The target is the probable septum site-determining protein MinC from Clostridium perfringens.

Target sequence: MRDDRIFIKGNKLGINAIINMDKFGNFDEMLDSLVEKLSRGKKFYKGATLTVTTDLKYINERQISKLKDVLFDEILIKDCIFEERLEKQSSVFSGVYEGRTKFVRKTVRSGQCLNYAGNLIIIGDVNNGGEVRAHGNVIVLGDLKGKVFAGDNGNENAIIAAYSLEPELISISGKITISPDDFEKTGYPEVARLNENNIIVEPYLPDKYSY

Starting nanobody, numbered sequentially along the chain: QVQLVETGGGLVQPGGSLRLSCTASGFTFSSYSMRWVRQAPGKGLEWLSGIRGSDGKKTYADSVKGRFTISRDNAKNTLYLQMNSLQPDDTAVYFCAAVYVQYYGDIPYSIWTTYWGQGTQVTVSS

Predicted starting complex, target first:
């Protein structure tokens, strides 16, 4: 049976269990499913810190304590961090529709800086230490590992896209985020866009993975 | 409530040293990757250094490599930046930042969250 009620995802910050409480009849049913799912990879989770991302309105302090105790006893999870599961943002990503576009066929290397008062399409990589600035969108047909500033004139609709999005730092319209330490490569290009105070990173075709 | 507070800034002569501290509260400090970033007068943000939460690996920008040392004390929820051989162009507001990624289970997208401190001023001047 497909189990889409609990997703286990890993990154170099730790392991994240994303739990939709609406799919369970009660807390104990959820906990049993979580334990079963984690038990299948017990040797990989032993001693780890687990982030539990779920609907905290359905979980009281006693249940949190029970979950921590059970996971420590059964799986040897070192610690649990509880986070609120954010509502999926319904996104029509928009990018900047107007303005000149410059195509640059090269790799931006450490110490190099490209700056353009329009959209930039880079056919190449942006290496660590490389910097790219644009008033509009920045599209990297390659690995983005350096710094990219899109919408640098204040345009909040600008996007950043890359074949592999692994930046040191990205900025959209002056809202800056620093890349997480490590990514699990997804095998598909990703798009970063601004939504209020947050940068959302999603597949180039977000609906391709949700039905 | 997540809070990051930088301290240890001040006036220092060229060639001098300072140690910045960033005390964290409102989250599990040991699980978060930490960064130092600065903004010089009239300039944009410059990433300086990072330390990974998972294994403590340290990284440095070329501009500060060999002069600055990042470290953390998880027992005190405190991030440090030891700055040596300071020069006038190191004058800036120095920020610490905590970095985390949230994933949504039904849709394969993530939110990249960076929490920022208020910053501490470092001035290198005769």
């Amino acid at each position: 049976m497909r189990d889409d009620r609990i997703f286990i995802k890993g990154n170099k910050l730790g392991i994240n269990a994303i739990i939709n409480m609406d799919k369970f009849g009660n807390f104990d049913e959820m906990l049993d499913s979580l334990v079963e799912k984690l038990s299948r990879g017990k040797k990989f989770y032993k001693g780890a810190t687990l982030t539990v991302t779920t609907d905290l309105k359905y979980i009281n302090e006693r249940q949190i304590s029970k979950l921590k105790d059970v996971l420590f006893d059964e799986i040897l999870i070192k610690d649990c961090i509880f986070e609120e599961r954010l509502e999926k943002q319904s996104s029509v990503f928009s990018g900047v529709y107007e303005g000149r576009t410059k195509f640059v066929r090269k790799t931006v290397r450490s110490g190099q800086c490209l700056n353009y008062a329009g959209n930039l399409i880079i056919i190449g990589d942006v290496n660590n230490g490389g910097e790219v600035r644009a008033h509009g969108n920045v599209i990297v047909l390659g690995d983005l590992k350096g710094k990219v500033f899109a919408g640098d004139n204040g345009n909040e609709n600008a996007i950043i896209a890359a074949y592999s999005l692994e930046p040191e730092l990205i900025s959209i319209s002056g809202k800056i985020t620093i890349s997480p330490d490590d990514f699990e490569k997804t095998g598909y290009p990703e798009v970063a866009r601004l939504n209020e105070n947050n940068i959302i990173v999603e597949p180039y075709l977000p609906d391709k993975y949700s039905y | 409530q997540v809070q990051l507070v930088e301290t240890g800034g001040g006036l220092v002569q060229p060639g001098g040293s300072l140690r910045l501290s960033c005390t964290a509260s409102g989250f599990t400090f040991s699980s978060y990757s930490m960064r130092w970033v600065r903004q010089a007068p009239g300039k944009g943000l410059e990433w300086l250094s990072g330390i990974r939460g998972s294994d403590g690996k340290k990284t440095y920008a070329d501009s500060v490599k060999g002069r600055f040392t990042i470290s953390r004390d998880n027992a005190k929820n405190t991030l440090y930046l030891q700055m040596n051989s300071l020069q006038p162009d190191d004058t800036a507001v120095y920020f610490c930042a905590a970095v985390y990624v949230q994933y949504y289970g039904d849709i394969p997208y993530s939110i990249w969250t960076t929490y920022w401190g208020q910053g501490t001023q470092v001035t290198v001047s005769s």

Every structure and binding outcome here is a computed prediction, and nothing has been measured.

## Design 1: S31F

S31F in the binder likely leaves it on par with the incumbent, the starting nanobody. In CDR1, serine only grazes target L13, while phenylalanine rests against target T49, T51 and I81. Other contacts disappear, including binder W112 with target I170, perhaps cancelling the benefit. S31 stays.

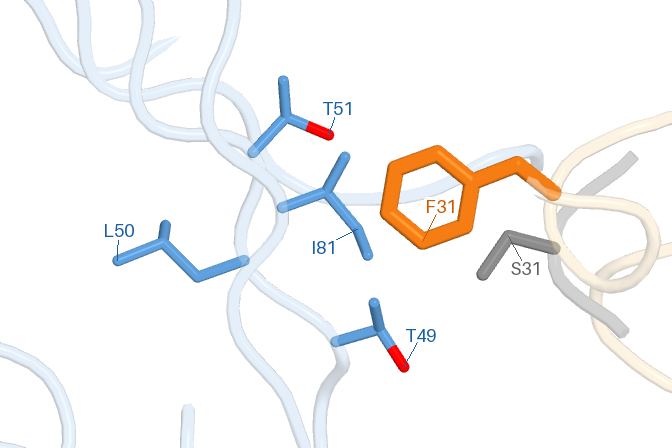
S31F near target T49, T51 and I81, with the old side chain gray, the new one orange and target residues blue. Each close-up shows one of several predicted models, with close polar atoms joined by dashes; some don't hold up in repeat predictions, and the text doesn't count them.

## Design 2: Y103H and I107N

Where Y103H and I107N are made, predicted affinity is preserved. Both sit in CDR3. Y103 brushes target K9 and N11, whereas histidine hydrogen-bonds to target K9 and N16. I107 has no steady partner, but asparagine hydrogen-bonds to target Y211. These bonds may merely replace bonds to water, and neither substitution is kept.

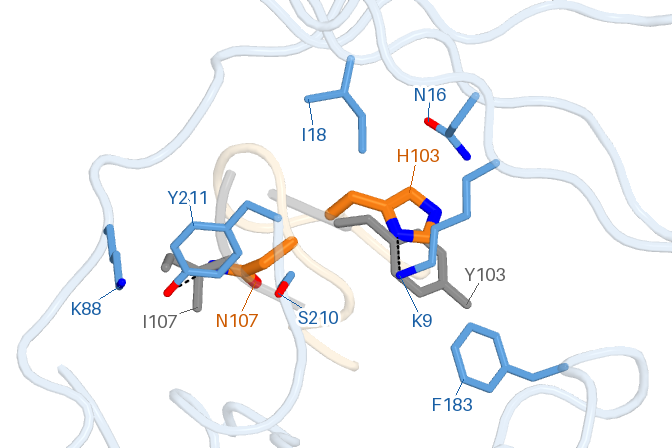
Y103H and I107N with target K9, N16, I18 and Y211.

## Design 3: D106T and S110F

Against the incumbent, the computed outcome of D106T with S110F is negative for binding. In the incumbent's CDR3, D106 skims target D4 and F7, and S110 shares a backbone hydrogen bond with target V201. Phenylalanine might disturb that pairing, but the variant cannot be placed reliably, so the cause stays uncertain. Both are dropped.

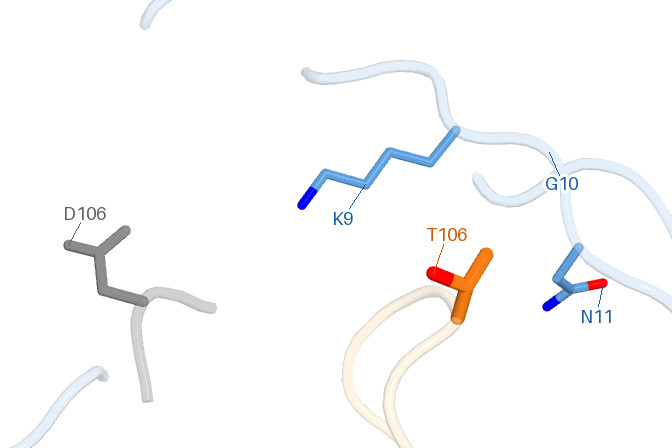
D106T near target K9, G10 and N11, with the old binder overlaid on the new pose.

## Design 4: D106E and P108G

With D106E and P108G, modelled affinity rises slightly. Both CDR3 positions make only glancing contact before and after, 106 near target F7 and 108 near target E202 and P203. Binder I111 picks up target L86. The contacts offer no clear explanation, but the pair joins the incumbent.

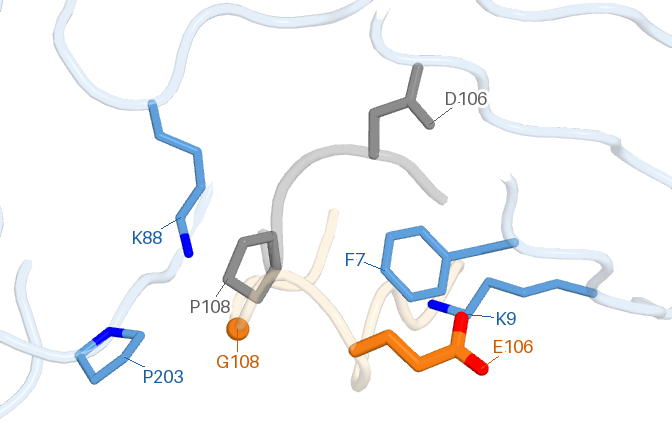
D106E and P108G near target F7, K9 and P203, with the old binder overlaid on the new pose.

## Design 5: V101A

The predicted binding outcome for V101A, relative to the incumbent, is a gain. Valine and alanine both sit against target P180, so this CDR3 contact survives the loss of two methyl groups. A smaller side chain may fit more comfortably beside the rigid proline. The gain comes despite binder R52 losing its salt bridge to target D182 and binder I111 leaving target L86. A101 carries forward.

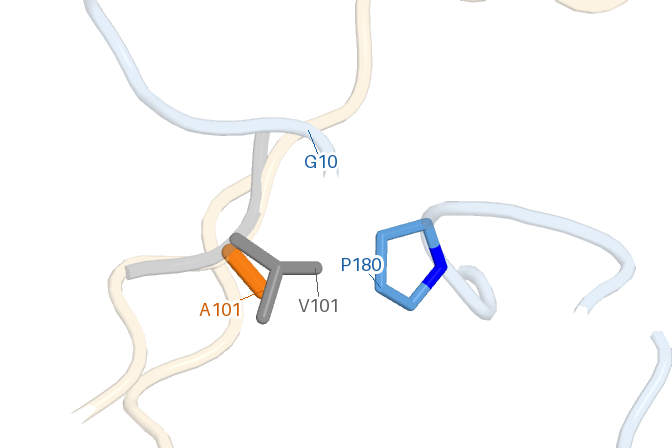
V101A beside target G10 and P180, with the old binder overlaid on the new pose.

## Design 6: S31L and Y100L

S31L and Y100L likely make a poorer binder than the incumbent. Binder position 31 trades a faint touch on target L13 for packing against target L56 and I64. In CDR3, Y100 leans on target K12, while its replacement hardly reaches target L56. The binder shifts, separating its S33 from target D181 and its V99 from target I178. Those losses plausibly outweigh the new hydrophobic contacts, and the pair is discarded.

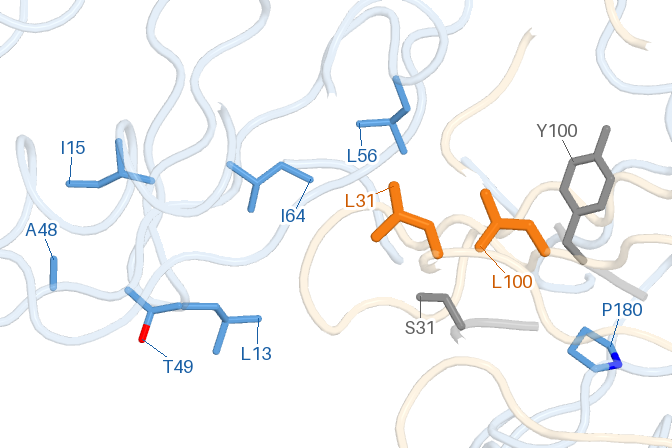
S31L and Y100L with target L13, L56 and I64.

## Design 7: A101L, Y103M and G105V

Where A101L, Y103M and G105V are made, expected affinity slips. In CDR3, L101 reaches target F183 as well as P180, and V105 meets target G10 where glycine had little contact. M103 loses tyrosine's packing against target K9 and I18. The pose moves, again breaking the binder's S33 and V99 contacts. Crowding at 101 would fit the alanine result, but leucine is not tested alone. The incumbent stands.

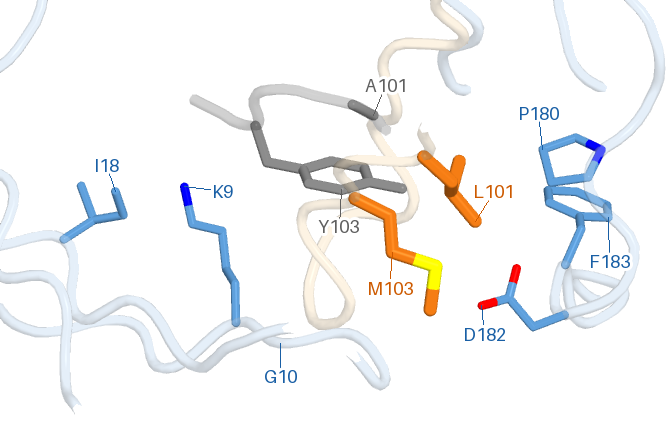
A101L and Y103M with target K9, I18, P180 and F183.

## Design 8: R35T, G56L and Q102N

The computed effect of R35T, G56L and Q102N on binding is negative. In CDR1, R35 lies against target I178 and hydrogen-bonds to the backbone of target S179. The shorter threonine keeps only the packing. CDR2 position 56 remains unengaged, while CDR3 position 102 goes from grazing target E83 to resting on target L86. The binder shifts and loses hydrogen bonds from its S33 and T114, suggesting a weakened polar network. None is retained.

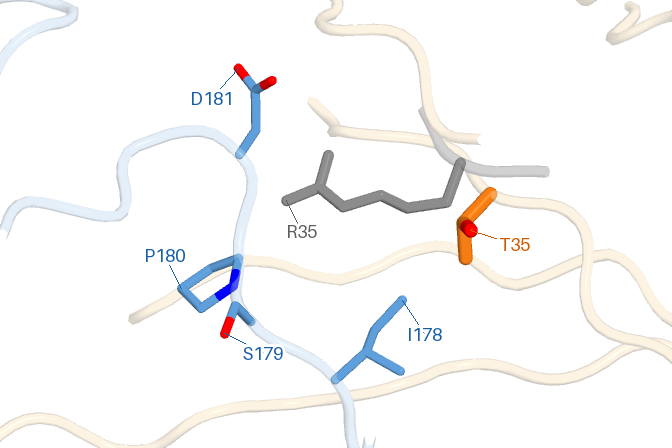
R35T beside target I178, S179, P180 and D181.

## Design 9: R52N, D55V and G108D

With R52N, D55V and G108D, predicted affinity edges up. In CDR2, N52 retains only a trace of arginine's contact with target D181, and position 55 has no steady partner either way. Binder position 108 stays peripheral, now near target F7 and P203. The contacts do not explain this small gain. All three enter the incumbent.

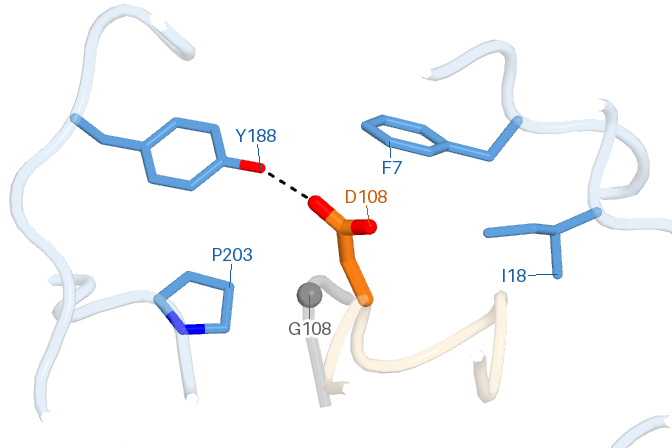
G108D with target F7, I18, Y188 and P203.

## Design 10: N52R, I107Y and Y109T

The modelled outcome for N52R, I107Y and Y109T is a slight loss in binding. The restored arginine forms a salt bridge with target D181, and Y107 turns light contact into packing against target P203, L205 and K208. In CDR3, T109 keeps target E202 and hydrogen-bonds to target K208, but gives up tyrosine's contacts with target K88, Q89 and I200. No single substitution can be blamed, and the incumbent stays.

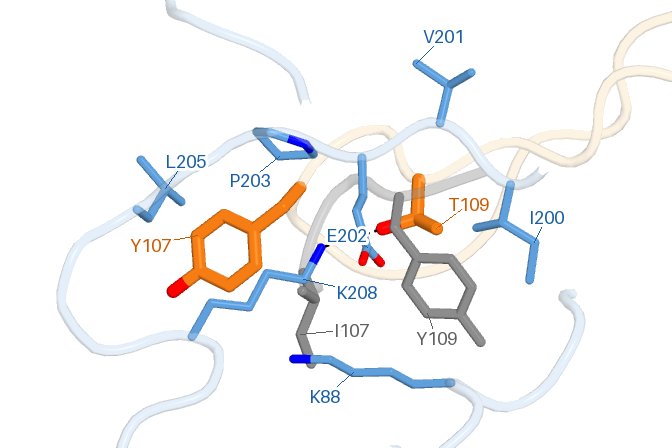
I107Y and Y109T with target I200, E202, L205 and K208.

## Design 11: Y104F and G105P

Y104F and G105P likely yield a slightly better binder. The pose shifts, and the ring at CDR3 position 104 moves from target L86 to K88. Proline nestles against target N16, I18 and T53, where glycine made only faint contacts. Added packing or a stiffer loop may help, although binder Y103 leaves target K9. Both are kept.

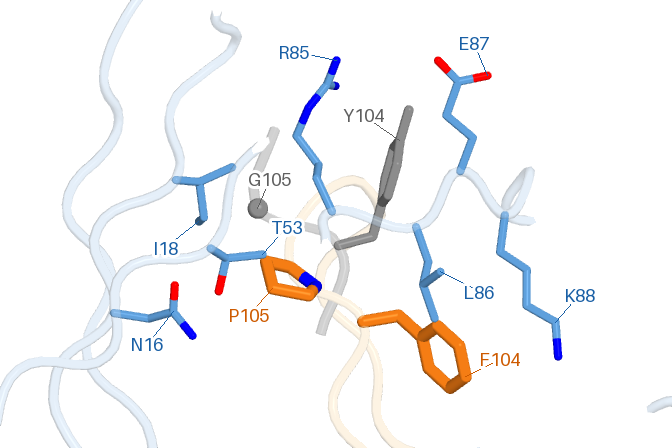
Y104F and G105P with target N16, I18, T53 and K88.

## Design 12: V99F and E106D

Where V99F and E106D are made, predicted affinity drops sharply. In CDR3, V99 fits against target I178 and P180, and phenylalanine spreads onto S179 and F183 too. The pose changes, and binder A101 and W112 both lose target P180, suggesting that the ring crowds them out. The shorter D106 also loses glutamate's salt bridge to target R85. Either could contribute, and both are rejected.

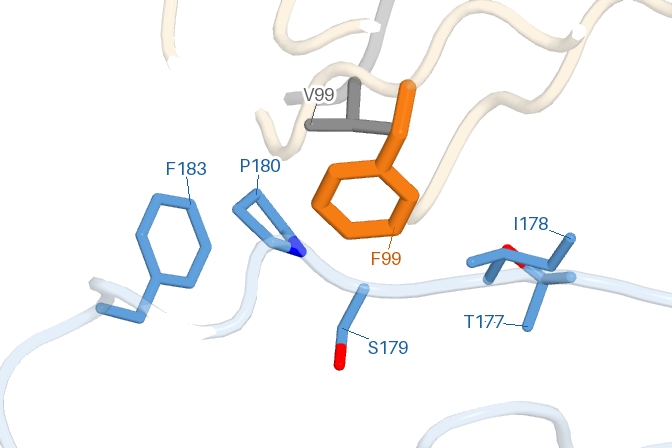
V99F beside target I178, S179, P180 and F183.

## Design 13: K58T

Compared with the incumbent, K58T computes as flat for binding. Neither side chain at this CDR2 position steadily touches the target, which probably explains the indifference. Elsewhere, binder W116 gains target I176, while binder D108 loses a salt bridge to target K9. K58 remains.

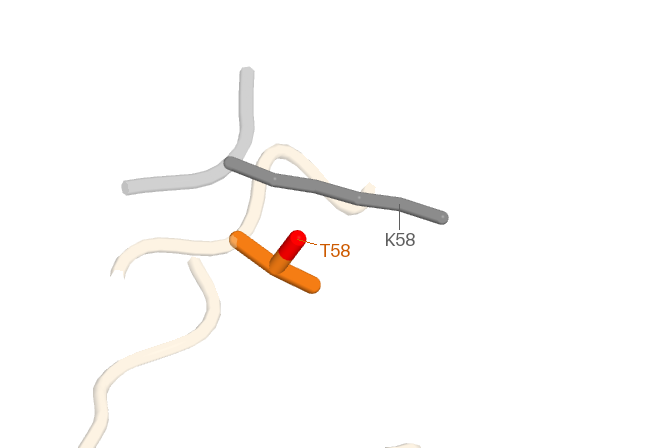
K58T, with no target residue close enough to draw.

## Design 14: S31D, D108G and Y109T

With S31D, D108G and Y109T, expected affinity rises. Binder position 31 has no stable contact before or after. G108 gives up aspartate's salt bridge to target K9 and backbone hydrogen bond to target K208. T109 keeps target E202 but sheds S90 and I200.

The binder resettles, its T113 hydrogen-bonding to target N198 and its framework L45 meeting target L169. The benefit may lie in this overall fit, since Y109T also appears in a slight loss and G108D in a slight gain. All three carry forward.

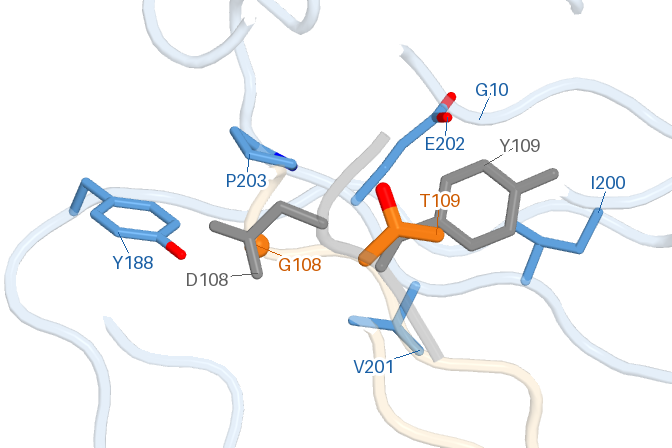
D108G and Y109T near target Y188, I200, E202 and P203, with the old binder overlaid on the new pose.

## Design 15: Y103R and E106G

The predicted binding outcome for Y103R and E106G is a loss. Binder position 103 swaps aromatic packing against target F183 for a salt bridge to target E184, while 106 stays marginal, moving from target Y209 to R40. Binder R35, V99 and T114 each lose a contact along target I178 to P180, which may cost more than the charge pair returns. Neither is adopted.

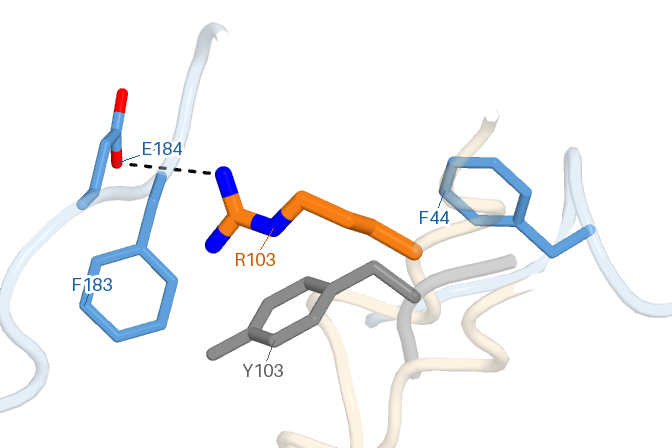
Y103R with target F44, F183 and E184.

## What MinC wants from a binder

Design 14 is the overall best, carrying S31D, R52N, D55V, V101A, Y104F, G105P, D106E, P108G and Y109T. It is predicted to bind far better than the start, with moderate confidence in its interface.

Final sequence: QVQLVETGGGLVQPGGSLRLSCTASGFTFSDYSMRWVRQAPGKGLEWLSGINGSVGKKTYADSVKGRFTISRDNAKNTLYLQMNSLQPDDTAVYFCAAVYAQYFPEIGTSIWTTYWGQGTQVTVSS

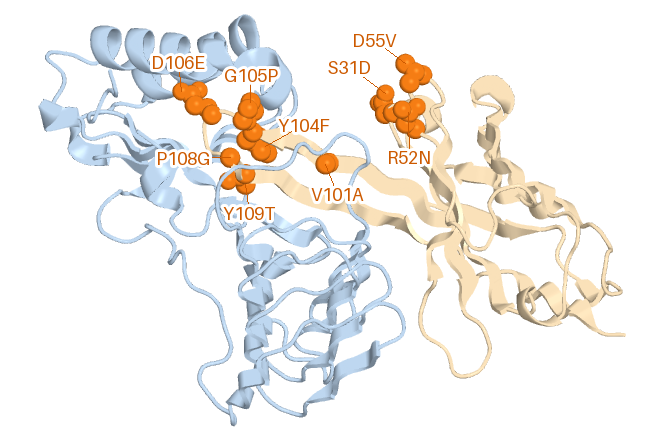
The final complex, with the target pale blue, the binder pale orange and side chains that differ from the start as orange spheres.

The predictions favor a grip on two target stretches, I176 to F183 and N198 to E202. The large aromatic W112 of the binder bridges them, while its backbone and that of binder S110 pair with target I199 and V201. Hydrophobic binder residues L45, V99 and W116 cover target I176 and I178. Polar binder residues S33, R35, T113 and T114 supply hydrogen bonds, with R35 also countering the charge of target D181. Many of these positions are never varied, so their roles rest on modelled contacts.

On the binder, the clearest preference is for small alanine at 101, beside target P180. Grouped substitutions more tentatively favor compact valine at 99, long, positive arginine at 35 and an aromatic ring at 103. The predictions argue against bulk at 99, 101 and possibly 110, and against adding peripheral contacts at the expense of the hold on target I178 to D181.